The target is the Chorein N-terminal domain of Schizosaccharomyces pombe autophagy-related protein 2: RLLAFALRKLIGSILLENVQPEDIDILFSKGVLMLSNLQLNCSFLNAVVSLPMINFTKGTLRRLILRLNVTDIVNLNVELEVNGLSLEIELVPPDE

The starting design is a 63-residue minibinder: NSGGINAIATLRAGPDSVVRVHGEDISPEEADRKAAEAERRVLEVFRDRFAQAVEEAVEELEQ

Predicted complex (target, then binder):
């Protein structure tokens, strides 16, 4: 339930414009949520990263893994693992 | 005790990350530097937004 809320927020800001419920592999038995073959939102990346002379043209993520580790009743350790990050960037001429 | 939940968000970057750089008049070494910077900044965005998303999710569960 916590992982689902975190994922929803993350998807809405950074990751995917085309995530369907059937594209989500959910492994709740050990507090693990896994998504595969994700496409990144390059418009968002360009707006937030905002590096001089760098334009993101494509971004994909082979696997995104969320892990929930509970150390005690009120302490949660939530890990995000990003595997297979693939970026394509274009170098923009300095006068643009 | 709704104010007692502490969530720590961490990011791990796995192997097999690839950054392809397109551009003219750039040495292979300069392309590698730009690729590394782009990757680092994207991972920082993931980390920052993930931490924010976790914090917001905890607040929603407490309500």
């Amino acid at each position: 339930r916590l992982l689902a809320f975190a994922l929803r927020k993350l998807i809405g800001s950074i990751l995917l414009e085309n995530v369907q419920p059937e594209d989500i592999d959910i492994l709740f038995s050990k507090g693990v949520l896994m998504l595969s073959n994700l496409q990144l939102n390059c418009s968002f990346l360009n707006a937030v990263v905002s590096l001089p002379m760098i334009n993101f043209t494509k971004g994909t993520l082979r696997r995104l893994i969320l892990r929930l580790n509970v150390t005690d009743i009120v302490n949660l350790n939530v890990e995000l693992e990003v595997n297979g990050l693939s970026l394509e960037i274009e170098l923009v001429p300095p006068d643009e | 005790n709704s104010g007692g939940i502490n969530a720590i968000a961490t990011l791990r970057a796995g192997p097999d990350s690839v950054v392809r750089v397109h551009g003219e008049d750039i040495s292979p070494e300069e392309a590698d530097r730009k690729a590394a910077e782009a990757e680092r900044r994207v991972l920082e965005v993931f980390r920052d937004r993930f931490a924010q998303a976790v914090e917001e999710a905890v607040e929603e569960l407490e309500q």

Two binder strands pair, backbone to backbone, with target residues 74 to 82 and 85 to 91. A long binder helix covers a largely hydrophobic surface running from target L51 and F56 to L2 and F5. All structures and outcomes here are computed predictions, untested by experiment.

## Round 1

Do R to L at position 20, L to Y at position 43 and E to R at position 60 improve the binder? No; predicted binding is neither better nor worse.

On the second strand, L20 still touches target E88. On the helix, Y43 adds target V82, while R60 trades a salt bridge with target K9 for packing against L2 and F5. The starting design stays.

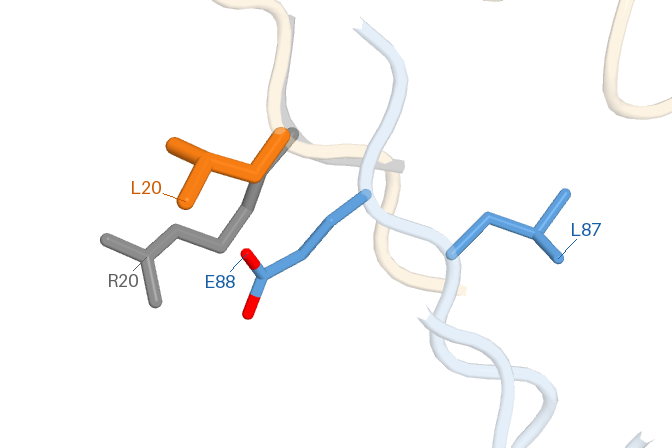
R to L at position 20 beside target L87 and E88, with the old side chain gray, the new one orange and target residues blue. Throughout, dashed lines are the polar contacts of just the one model drawn; the text follows the consensus of the predictions, so the two can differ.

## Round 2

Are N to M at position 6, K to L at position 34 and E to W at position 56 tolerated? Yes, with predicted affinity unchanged.

M6 loses a hydrogen bond to target N75 but preserves the first strand's backbone pairing. On the helix, L34 lets go of target I54, and W56 lies against target K9 in place of a salt bridge. None is kept.

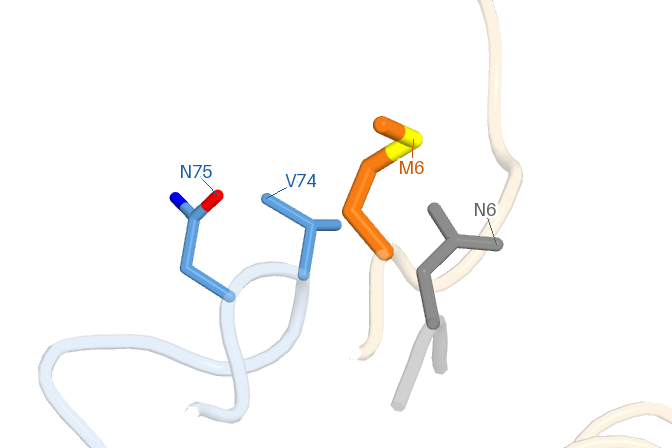
N to M at position 6, with target V74 and N75.

## Round 3

Would we expect weaker binding from I to L at position 5, N to W at position 6 and G to H at position 14? No, comparable binding is expected.

Loop residue 5 shifts from target L76 to V74, and W6 maintains the strand pairing. H14, also in a loop, gains a hydrogen bond to target E81, yet the set brings no net benefit and is dropped.

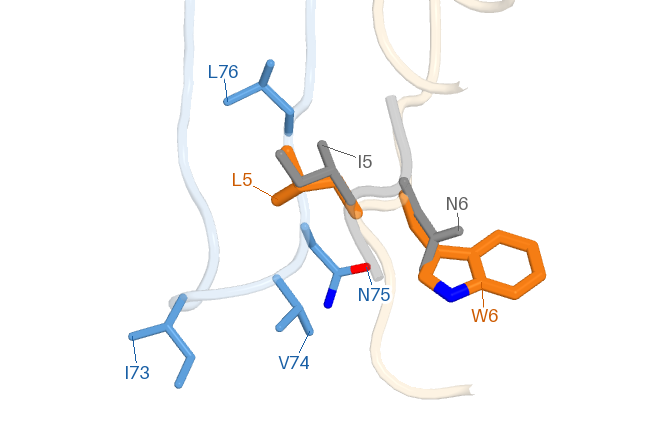
N to W at position 6 and I to L at position 5, with target I73 through L76.

## Round 4

Do R to N at position 12, H to F at position 22 and V to L at position 45 strengthen or weaken binding? Neither; predicted binding stays about the same.

Both strand positions retain their backbone bonds, with F22 also touching target E88. On the helix, the longer L45 exchanges target I14 for L15 and V49. We continue from the starting design.

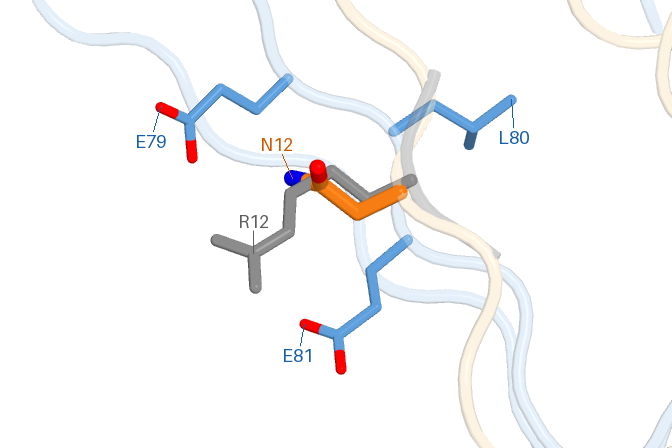
R to N at position 12, with target E79, L80 and E81.

## Round 5

Is the variant with G to S at position 14, A to V at position 53 and E to D at position 56 an improvement? No; modelled binding is similar.

S14 bonds to the backbone of target G84 and V53 reaches target L10, but the shorter D56 loses the salt bridge to target K9. These effects may cancel, and nothing carries forward.

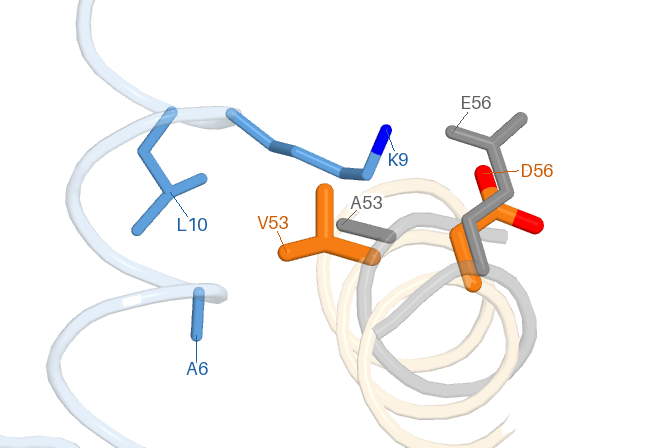
A to V at position 53 and E to D at position 56, with target A6, K9 and L10.

## Round 6

Is R to L at position 20 tolerated on its own? Yes, predicted affinity is unchanged.

Leucine preserves the backbone bonds to target L87 and I89 and the contact with E88. A positive charge seems dispensable here, though arginine stays.

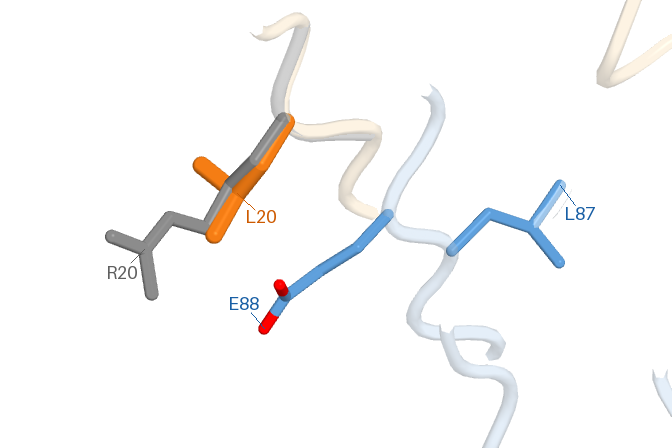
R to L at position 20, with target L87 and E88.

## Round 7

Would we anticipate poorer binding from H to R at position 22? No, comparable binding is predicted.

Arginine keeps the backbone bonds to target I89 and L91. It reaches target E88 without forming a salt bridge, so a nearby opposite charge is no guarantee of a gain. Histidine remains.

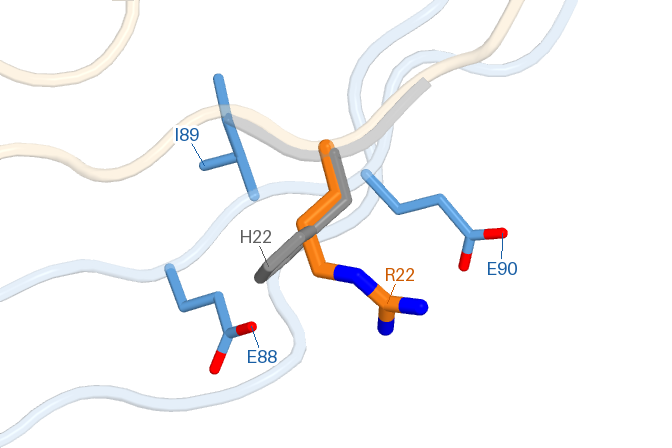
H to R at position 22, with target E88, I89 and E90.

## Round 8

Do G to E at position 4, L to F at position 11 and E to R at position 60 strengthen or weaken binding? They are predicted to strengthen it, and all three enter the best design so far.

On the first strand, leucine touches only target L80, whereas F11 spans L80 and V82. Position 4 still only grazes target V74, and R60 swaps the salt bridge to target K9 for contact with F5. The ring may help by burying more hydrophobic surface, but no variant isolates it.

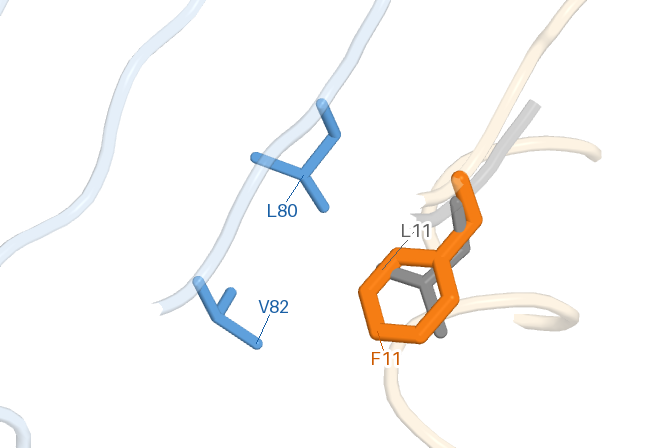
L to F at position 11, with target L80 and V82.

## Round 9

Do G to T at position 14, E to Q at position 37 and L to Y at position 43 improve binding? Yes, an improvement is predicted, and all three are kept.

T14 hydrogen-bonds to target N83, as glycine does through its backbone, and Q37 stays against target L51. Y43 covers target V82 as well as L85. That packing may contribute, but it also appears in round 1 without a net gain, so the credit belongs to the set.

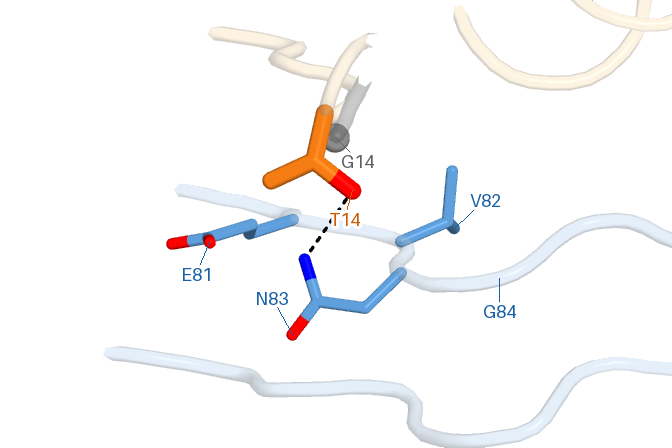
G to T at position 14, with target E81 through G84.

## Round 10

Are I to T at position 8, I to L at position 26 and F to H at position 50 tolerated? Yes, computed affinity holds steady.

T8 adds a hydrogen bond to target N77, and L26 still meets target L91. On the helix, H50 gives up packing against target L7, L10 and L66 but bonds to the backbone of V78. Polar gains perhaps offset hydrophobic losses; none of these mutations is adopted.

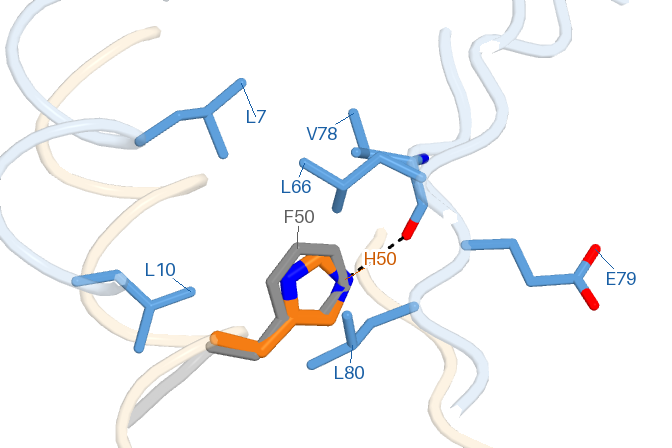
F to H at position 50, with target L7, L10, L66 and V78 through L80.

## Round 11

Would we expect R to S at position 12, D to L at position 16 and R to W at position 20 to weaken the best design so far? Yes, far weaker binding is expected, and the set is discarded.

S12 loses the salt bridges to target E79 and E81, and loop residue L16 loses the hydrogen bond to the backbone of target G84. W20 keeps arginine's contacts. The polar losses are plausible causes, though inseparable here, and round 4 tolerates replacing binder R12 in a design lacking those bridges.

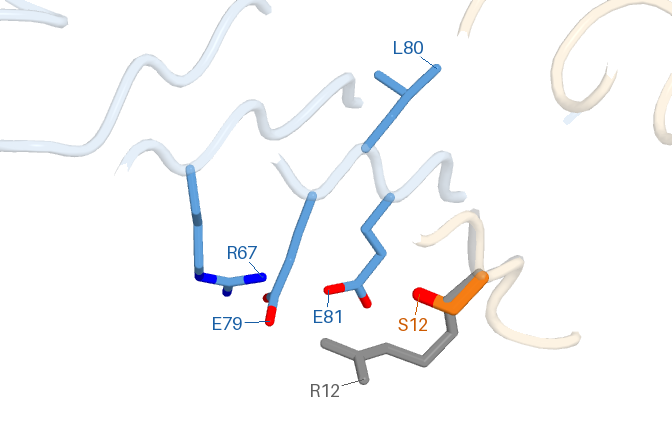
R to S at position 12, with target R67, E79, L80 and E81.

## Round 12

Does A to F at position 57 strengthen or weaken binding? It is predicted to strengthen it slightly, and is kept.

Near the end of the binder helix, alanine touches only target L3, while phenylalanine also reaches L2 and L76. A ring suits these leucines, although the extra packing seems worth little.

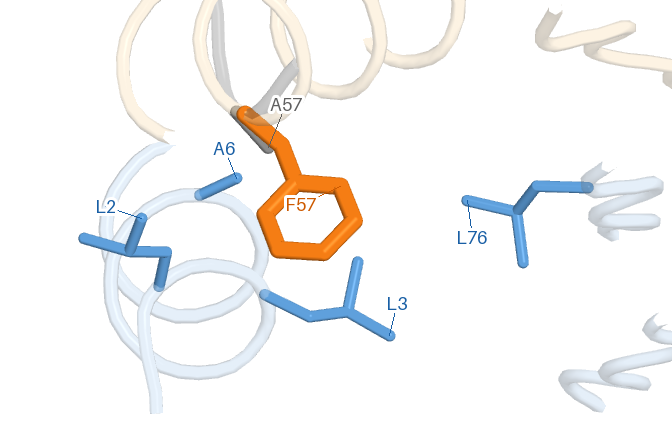
A to F at position 57, with target L2, L3, A6 and L76.

## Round 13

Is H to R at position 22 an improvement in this newer design? No; predicted binding is neither better nor worse.

R22 again rests against target E88. Binder R20 gains a salt bridge to that glutamate, while binder R12 loses its bridge to target E81. Histidine stays.

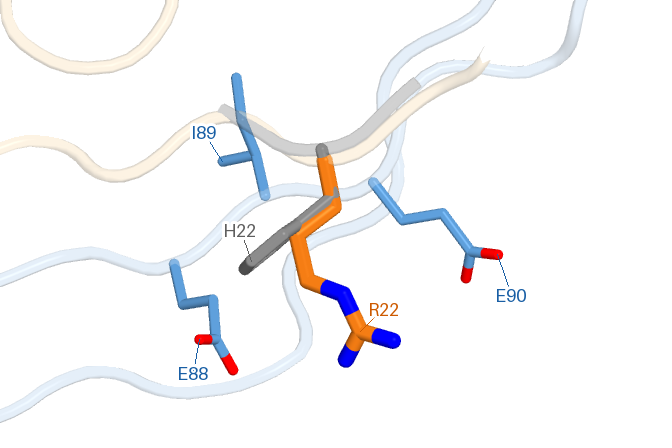
H to R at position 22, beside target E88, I89 and E90.

## Round 14

Are T to W at position 14, D to R at position 16 and R to M at position 49 tolerated? No, predicted affinity falls, and they are dropped.

W14 trades the hydrogen bond to target N83 for backbone pairing with G84, while R16 has no lasting contact with the target. On the helix, M49 keeps target F44 but moves from I14 to L10. As in round 11, binder D16 is replaced, which suggests that it matters without proving it.

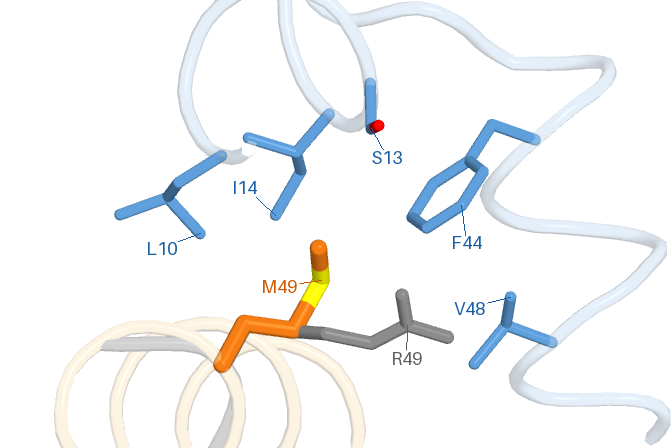
R to M at position 49, with target L10, S13, I14, F44 and V48.

## Round 15

Would we anticipate weaker binding from F to G at position 57? No, comparable binding is predicted.

Glycine forfeits the ring's packing against target L2, L3 and L76, while binder I5, V54 and E56 pick up contacts. These may compensate, but the ring appears inessential. F57 nonetheless stays.

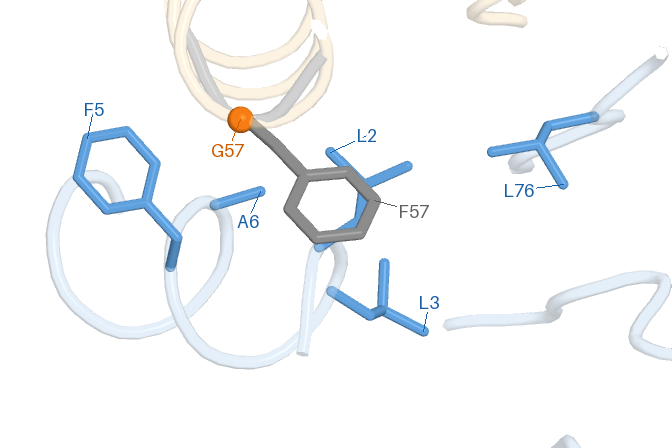
F to G at position 57, with target L2, L3, F5, A6 and L76.

## What the target wants

The best design overall comes from round 12: NSGEINAIATFRATPDSVVRVHGEDISPEEADRKAAQAERRVYEVFRDRFAQAVEEFVERLEQ

It carries the mutations of rounds 8, 9 and 12 and is predicted to bind far better than the start, with moderate confidence in the modelled interface.

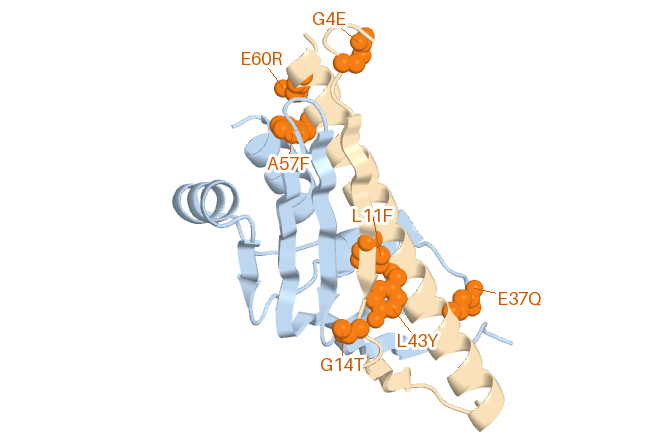
The final complex, with the target pale blue, the binder pale orange and side chains that differ from the start as orange spheres.

The predictions favor a binder that pairs with the target's backbone through positions 6, 8, 10 and 12, and again through 18, 20 and 22. Side chains at 6, 20 and 22 can vary. Along the helix, hydrophobic A38, V42, F46 and F50 cover the target's nonpolar face, although histidine at 50 is tolerated alongside other mutations.

The most favored designs concentrate on target E79 through L85. They place aromatic F11 and Y43 against target V82, positive R12 beside target E79 and E81, and small polar T14 and D16 within bonding reach of target N83 and G84. These preferences are inferred from grouped mutations.

The predictions offer little for bulk at binder position 57 and nothing for arginine at 22. Above all, they argue against stripping several polar contacts at once from binder positions 12, 14 and 16.